A nanobody against replication factor A protein 3

The target is replication factor A protein 3 from Ogataea, possibly a single domain of it: MESIRVDASIISQFTKKTVRVIGKLIDKSTGAGTAIVQCNGSIQLKFQNQQALLESLTLNNWYECIGIVDTDNSVKVIQIIDFGDQISEPAVTKLVEMSHKVPELFYTSLS

The starting binder is a nanobody, numbered sequentially along its chain: DVQLQASGGGSVQAGGSLRLSCVASQNISSFDFLGWYRQVPGSQRERVALIMGDNPEYAGSVEGRFTISRDNAKNSIYLQMNNLKPEDSAVYYCRAYDSNSYWGQGTQVTVSS

In silico complex, binder last:
Amino acid sequence: MESIRVDASIISQFTKKTVRVIGKLIDKSTGAGTAIVQCNGSIQLKFQNQQALLESLTLNNWYECIGIVDTDNSVKVIQIIDFGDQISEPAVTKLVEMSHKVPELFYTSLS
Amino acid sequence: DVQLQASGGGSVQAGGSLRLSCVASQNISSFDFLGWYRQVPGSQRERVALIMGDNPEYAGSVEGRFTISRDNAKNSIYLQMNNLKPEDSAVYYCRAYDSNSYWGQGTQVTVSS
């Protein structure tokens, strides 16, 4: 599934759309069912009926999350993948930037 | 460099109230999120309240009793704690988020039965 890559700086433009977020997990709250990831800002992830998945996440690991942007700019998680702790934050920031500047190199079905 | 200074802790009887304050060294309007956390000895810090723009969120154990608020003009966030219970006794910390996160120093809250 090819999804538009976003970070905190642009996520408000994609309300109710499915997006892809890559970020470092810096906080999780099992009591609230949410987590916070960071890359070029902070984004809240919501885990509805996914308590076990939220509990399995490791602080300071990087995650790729596919989900739907809510009206408060949080992301309702559909899928999340552990990328470990060896991710370059500047590289992720540039990846997001380039995916919007040269979308034809990142997405084949945007037309 | 961001600095957060928390205050307002103390001792109260069960059923009482306290208001915690946290003053930031910069405009709090620049942060994505602001929050309050607490820690009981031997446990991890747990999130108590978070404010995202104007939208507050609370842990279930404090909902209806605690209120997070912000005053951008004073670069401050607050936690109004009502109907306090002995299990609310903890060290409370404020936290701010942008591309990084920042912790305040703790302030002790002790609730006697």

All structures and changes in binding described here are computed predictions, not laboratory measurements.

1. The first variant swaps proline 56 to leucine in the binder's CDR2, and predicted affinity rises. Neither side chain makes steady contact with the target, and binder Ser99 even loses a hydrogen bond to the backbone of target Gly41. The contacts do not explain the gain, though removing proline may let the loop settle differently. This variant becomes the template, the design on which further swaps are made.

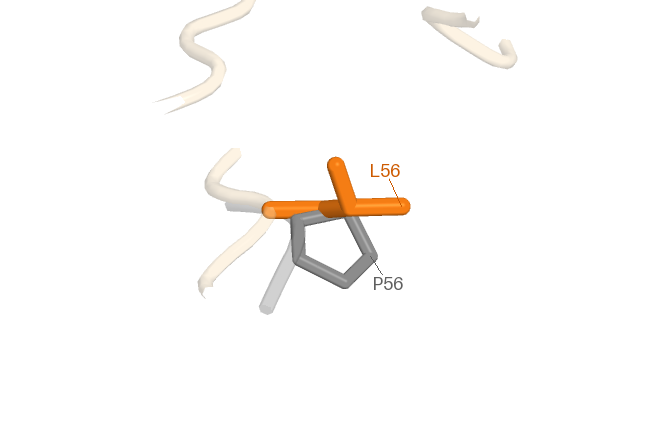
Proline 56 to leucine, with the old side chain gray, the new one orange, and no target residue (blue in close-ups) near enough to draw. These views use one predicted model apiece and draw its polar contacts as dashes; only those that persist from model to model count as bonds in the text.

2. Phenylalanine 33 to tryptophan in CDR1, together with alanine 59 to serine in CDR2, is favored by the calculation. Phe33 lay against target Ile36 and Ser42; the larger Trp33 spans Ile26 and Ile36 and hydrogen-bonds to Ser42. Tryptophan plausibly suits this mixed surface because it pairs a broad nonpolar face with a hydrogen-bond donor. Ser59 adds contact with target Gly31, while binder Asp32 loses its bond to the target's Ser42 backbone. Either swap could drive the gain, and both enter the template.

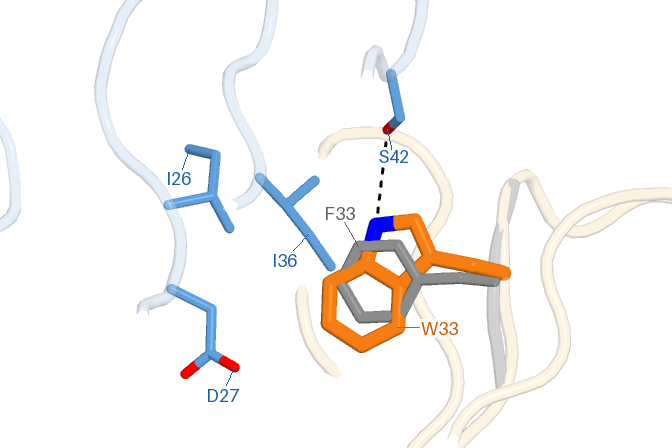
Phenylalanine 33 to tryptophan, beside target Ile26, Asp27, Ile36 and Ser42.

3. With leucine 50 to isoleucine in CDR2 and tyrosine 97 to tryptophan in CDR3, predicted affinity falls. Leu50 rested against target Ile36, whereas isoleucine, which branches closer to the backbone, only grazes Ile36 and Gln44. Trp97 keeps the contact with target Ile26 and adds packing and a hydrogen bond at Gln38, but binder Asp32 comes away from target Ser42. New contacts need not make a better design, and the template is unchanged.

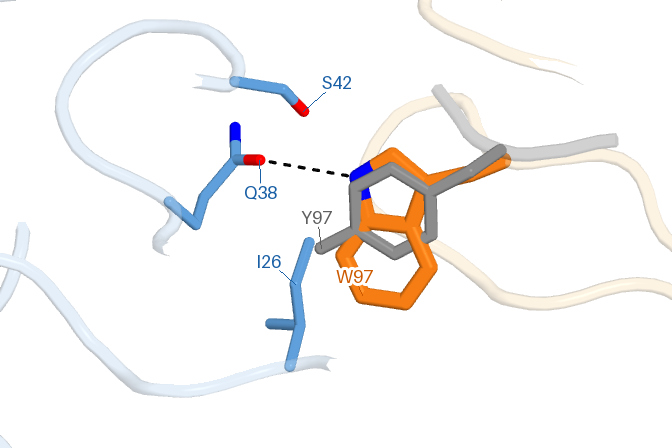
Tyrosine 97 to tryptophan, with target Ile26, Gln38 and Ser42.

4. Leucine 50 to proline, on its own, sharply decreases predicted affinity. Pro50 makes no steady contact where leucine met target Ile36, and the binder shifts position. Binder Asp32 loses its packing against target Ser42, and binder Glu57 loses its contact with target Ala32 and hydrogen bond to Thr34. Proline probably both removes a nonpolar support and distorts the backbone, so Leu50 stays.

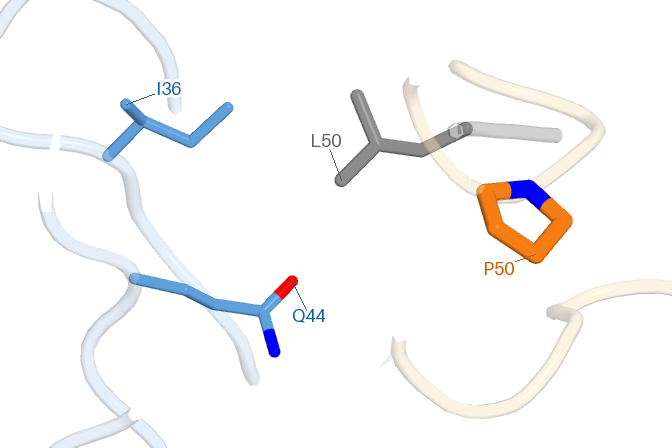
Leucine 50 to proline, near target Ile36 and Gln44.

5. Pairing leucine 50 to threonine with tyrosine 97 to phenylalanine is strongly disfavored by the calculation. The binder can no longer be placed reliably, so there are no new contacts to read. Threonine is shorter and more polar than the leucine that met target Ile36, and phenylalanine lacks the hydroxyl of the tyrosine beside target Ile26. Either change could matter, and neither is kept.

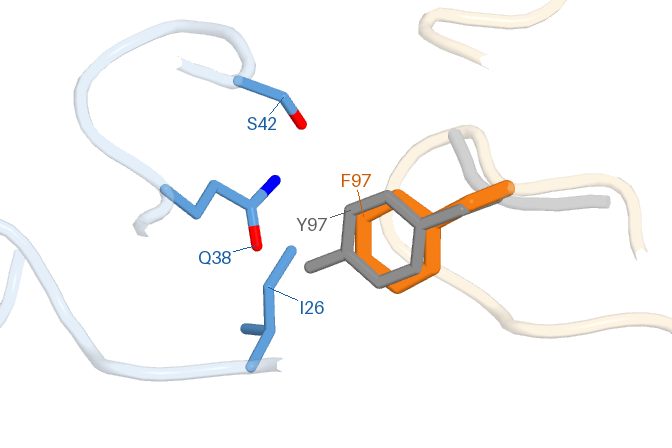
Tyrosine 97 to phenylalanine, with target Ile26, Gln38 and Ser42.

6. Methionine 52 to alanine and serine 59 to phenylalanine, both in CDR2, bring a steep fall in predicted affinity. Again the binding arrangement is uncertain. In the template, Met52 lies across target Ile36 and Gln44, a reach alanine cannot match, while Ser59 sits against target Gly31, where a rigid ring might fit poorly. These possibilities cannot be separated, and the pair is dropped.

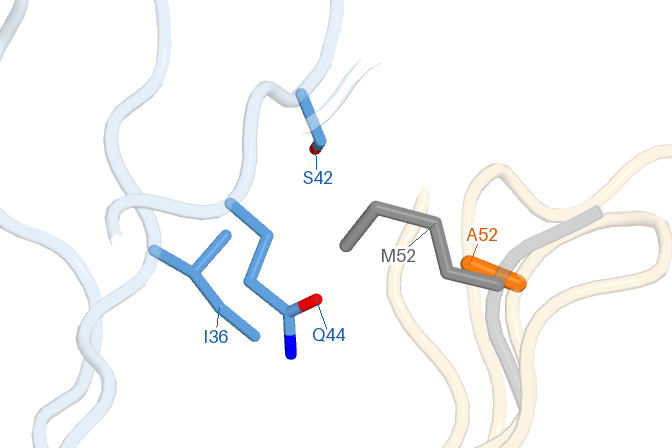
Methionine 52 to alanine, with the variant overlaid on the earlier design's pose beside target Ile36, Ser42 and Gln44.

7. Glutamate 57 to aspartate in CDR2, plus serine 99 to threonine in CDR3, leaves predicted affinity about the same. The shorter Asp57 keeps the hydrogen bonds to target Thr34 and Gln44 but gives up packing against Ala32 and Thr34. Thr99 only brushes target Gln38, to which serine was hydrogen-bonded. The lost contacts appear dispensable, but the template stands.

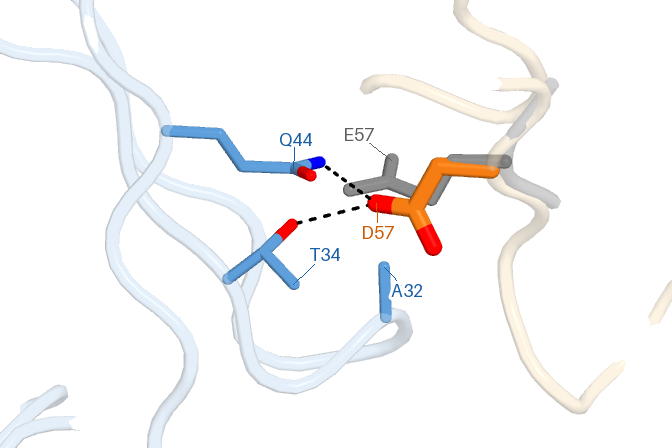
Glutamate 57 to aspartate, facing target Ala32, Thr34 and Gln44.

8. When tryptophan 33 to tyrosine accompanies methionine 52 to leucine, predicted affinity decreases greatly. No dependable model of the complex emerges. Both swaps look conservative, yet both alter residues that cover target Ile36, with Trp33 also reaching Ile26 and Ser42, and Met52 reaching Gln44. This patch may demand a particular shape as well as nonpolar character. The template keeps both residues.

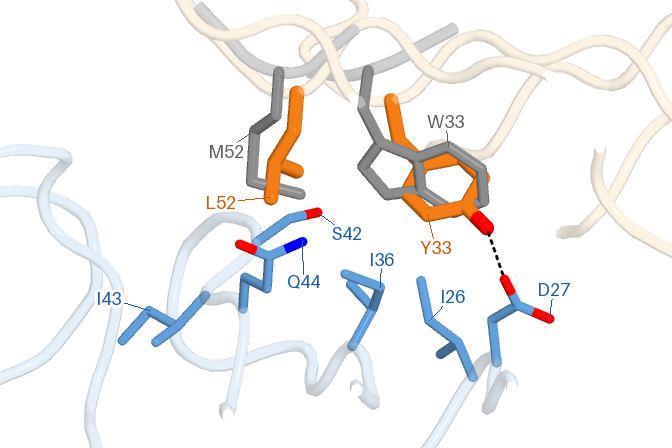
Tryptophan 33 to tyrosine and methionine 52 to leucine, with target Ile26, Asp27, Ile36, Ser42, Ile43 and Gln44.

9. Tyrosine 58 to threonine in CDR2 is neither favored nor disfavored by the calculation. Both side chains merely skim target Ala32, which suggests that the aromatic ring contributes little to the interface. The swap is not carried forward.

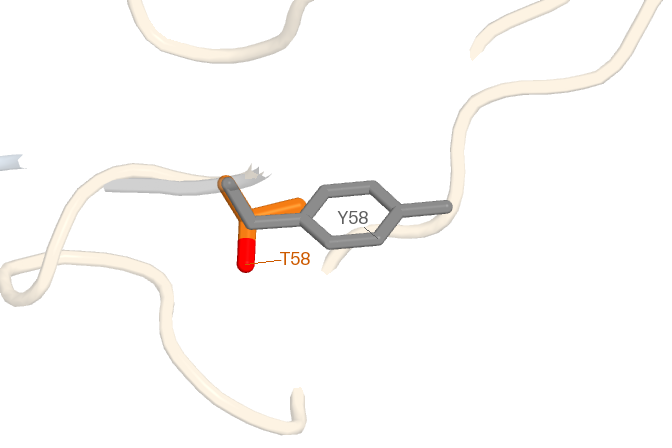
Tyrosine 58 to threonine, with no target residue close enough to show.

10. Swapping tyrosine 97 to serine lowers predicted affinity. The tyrosine ring sat against target Ile26, which serine hardly reaches, and binder Ser99 loses its hydrogen bond to target Gln38. Since this swap stands alone, it shows that the calculation values Tyr97, and that a hydroxyl on a short side chain is no substitute. Tyrosine remains.

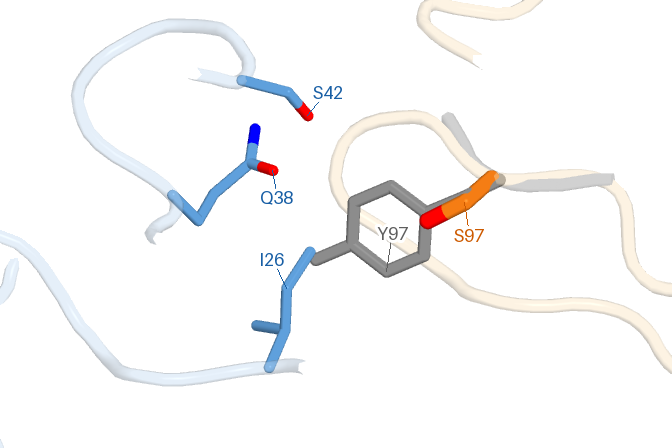
Tyrosine 97 to serine, near target Ile26, Gln38 and Ser42.

11. Tyrosine 97 to threonine is disfavored by the calculation. Thr97 makes only glancing contact with target Ile26 and Gln38. Binder Arg95 gains a hydrogen bond to the target's Ile26 backbone, and the backbone of binder Asp98 gains one to Gln38, but binder Met52 leaves target Gln44 and binder Ser99 loses its Gln38 bond. The new bonds apparently cannot make up for these losses and the missing ring, so the template holds.

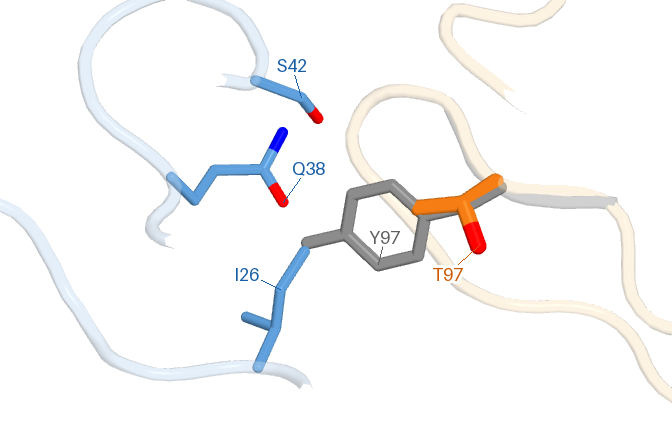
Tyrosine 97 to threonine, near target Ile26, Gln38 and Ser42.

12. Combining glutamate 57 to threonine with serine 99 to arginine increases predicted affinity. Thr57 retains the hydrogen bond to target Gln44 but gives up Ala32 and Thr34. Where serine hydrogen-bonded to target Gln38, the long Arg99 lies along that residue and forms a salt bridge with Glu89, on a target helix. Binder Met52 also gains contact with target Ser42, and binder Asn55 bonds to target Asp72. The salt bridge is an attractive explanation, as is losing a negative charge near an acidic surface, but neither swap is tested alone. Both join the template.

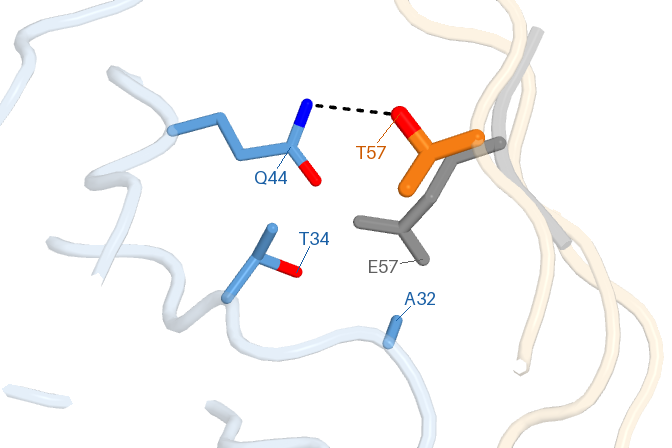
Glutamate 57 to threonine, facing target Ala32, Thr34 and Gln44.

13. Aspartate 32 to leucine in CDR1, with tyrosine 58 to alanine, makes predicted affinity fall sharply. Asp32 was nestled against target Ser42 and hydrogen-bonded to it; leucine cannot make that bond and only grazes Ser42 and Gln38. Ala58 loses a faint contact with target Ala32. Binder Arg47 gains contact with target Ile36, but binder Met52 and Asn55 lose target Gln44 and Asp72, respectively. Because position 58 tolerated threonine earlier, losing Asp32 is the likelier cause, though unproven. Both swaps are discarded.

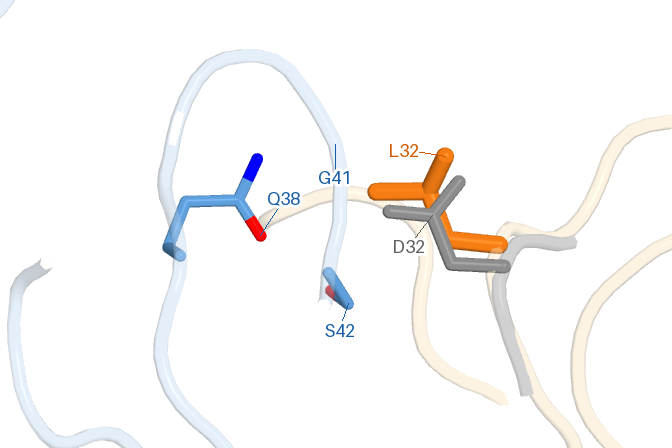
Aspartate 32 to leucine, beside target Gln38, Gly41 and Ser42.

14. For leucine 50 to lysine together with serine 59 to arginine, predicted affinity decreases. Lys50 still lies against target Ile36, and both it and binder Asn55 gain hydrogen bonds to target Gln44. Arg59 keeps the contact with target Gly31. The contacts offer no clear explanation, although placing a charge beside nonpolar Ile36 may be costly. The template is retained.

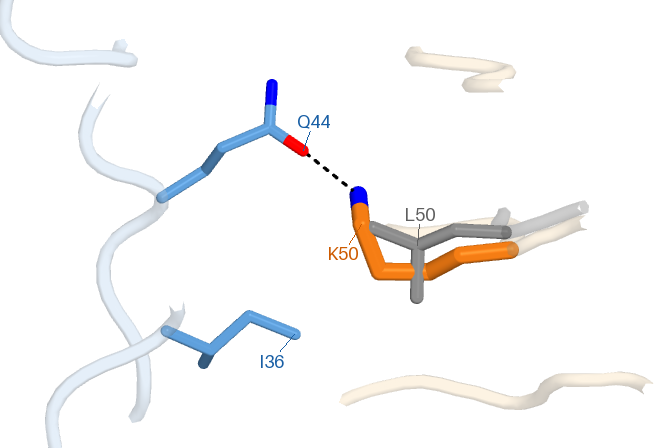
Leucine 50 to lysine, with target Ile36 and Gln44.

15. Leucine 34 to methionine in CDR1 and serine 59 to methionine produce no appreciable change in predicted affinity. Binder position 34 has no steady target contact in either form, and Met59 meets target Gly31 as serine did. The serine hydroxyl therefore seems unnecessary, but neither swap is adopted.

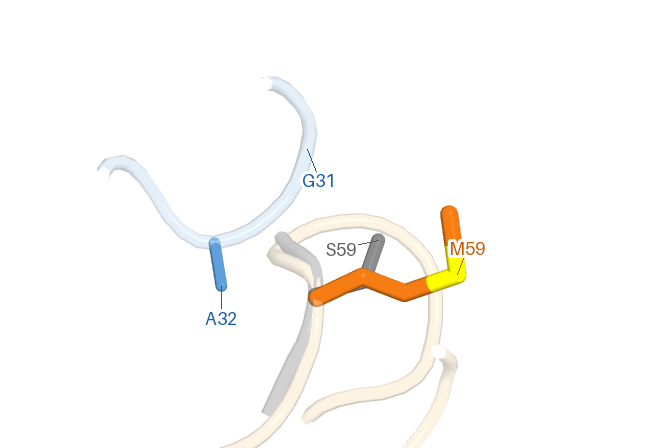
Serine 59 to methionine, next to target Gly31 and Ala32.

16. The calculation disfavors tryptophan 33 to phenylalanine combined with arginine 99 to threonine. Phe33 still covers target Ile26 and Ile36 but loses the contact with Asp27 and the hydrogen bond to Ser42. Thr99 scarcely meets target Gln38 and forms no salt bridge with Glu89. Binder Tyr97 loses the template's hydrogen bond to target Gln38, while binder Arg95 gains one to the Ile26 backbone. The result supports keeping Trp33 and Arg99 without saying which matters more.

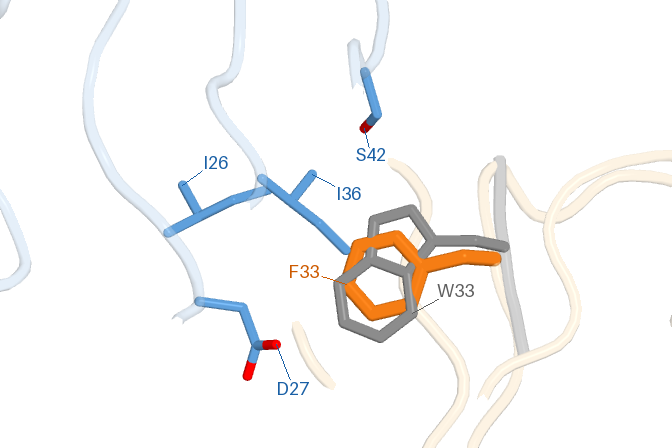
Tryptophan 33 to phenylalanine, beside target Ile26, Asp27, Ile36 and Ser42.

17. Predicted affinity holds roughly steady with serine 59 to methionine plus serine 101 to aspartate in CDR3. Met59 preserves the contact with target Gly31, and binder position 101 has no steady partner before or after. Binder Tyr97 loses its hydrogen bond to target Gln38, suggesting that this bond is not essential. The template stays.

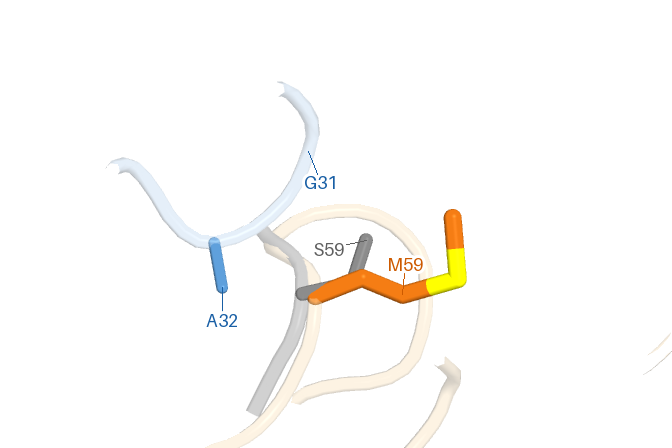
Serine 59 to methionine, with target Gly31 and Ala32.

18. Serine 29 to aspartate in CDR1, alongside serine 59 to methionine, leaves predicted affinity essentially level. Neither side chain at binder position 29 engages the target steadily, and Met59 again rests on target Gly31. An added negative charge seems tolerable away from the contact surface, but the pair is not kept.

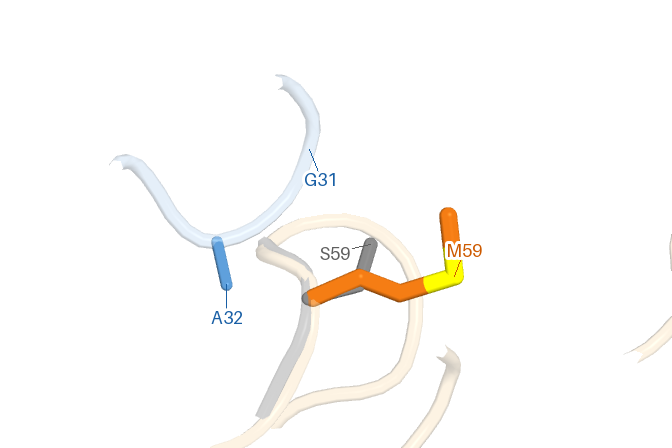
Serine 59 to methionine, close to target Gly31 and Ala32.

19. With tyrosine 97 to leucine and arginine 99 to lysine, predicted affinity falls. Leu97 maintains contact with target Ile26 but cannot hydrogen-bond to Gln38. Lys99 keeps the positive charge, yet loses the salt bridge to target Glu89 and only brushes Gln38. The backbone of binder Asp98 gains a bond to target Gln38. Nonpolar character and charge may be insufficient without the right shape and reach, and neither swap is taken up.

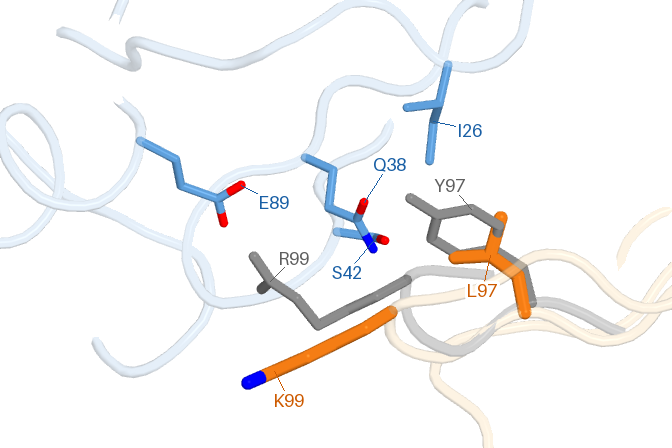
Tyrosine 97 to leucine and arginine 99 to lysine, with target Ile26, Gln38, Ser42 and Glu89.

The best design is the template from variant 12, which carries Trp33, Leu56, Thr57, Ser59 and Arg99. Its predicted affinity is far above that of the starting binder, and its interface is modelled with confidence.

Its sequence is: DVQLQASGGGSVQAGGSLRLSCVASQNISSFDWLGWYRQVPGSQRERVALIMGDNLTYSGSVEGRFTISRDNAKNSIYLQMNNLKPEDSAVYYCRAYDRNSYWGQGTQVTVSS

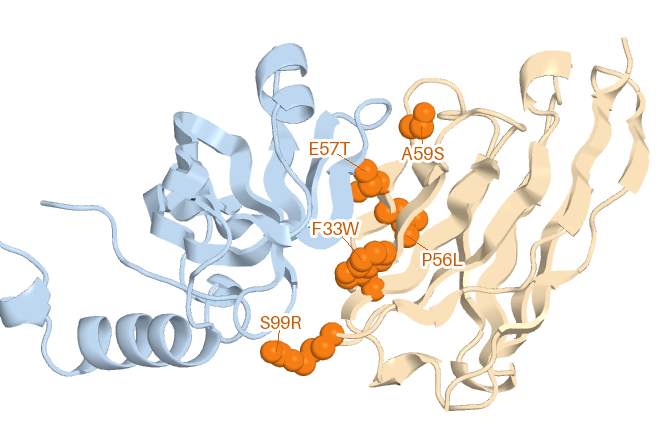
The final complex, with the target pale blue, the binder pale orange and the side chains that differ from the start as orange spheres.

The predictions favor a binder that closely covers Ile26 and Ile36 on the target's strands. On the binder, that means a broad ring with a hydrogen-bond donor at position 33 (tryptophan), leucine at 50, a long, flexible nonpolar chain at 52 (methionine) and tyrosine at 97. Only positions 50 and 97 among these are tested by single swaps, so the other preferences are less certain.

Around this patch, the modelled interface relies on polar partners. Binder Asp32 bonds to target Ser42, binder Thr57 to target Gln44 and binder Asn55 to target Asp72, while binder Arg99 reaches target Glu89. Target Asp27 is held by salt bridges from binder Arg47 and Arg95 and a hydrogen bond from binder Tyr37, none of which is varied. Leucine is preferred to proline at binder position 56 despite making no steady contact, and positions 29, 34, 58, 59 and 101 accept at least some change.

The calculation most clearly argues against proline at binder position 50 and small polar residues at 97. Paired swaps also caution against other replacements at these positions, shortening Met52, shrinking Trp33, making position 32 nonpolar or giving up Arg99, even when the substitute looks chemically similar.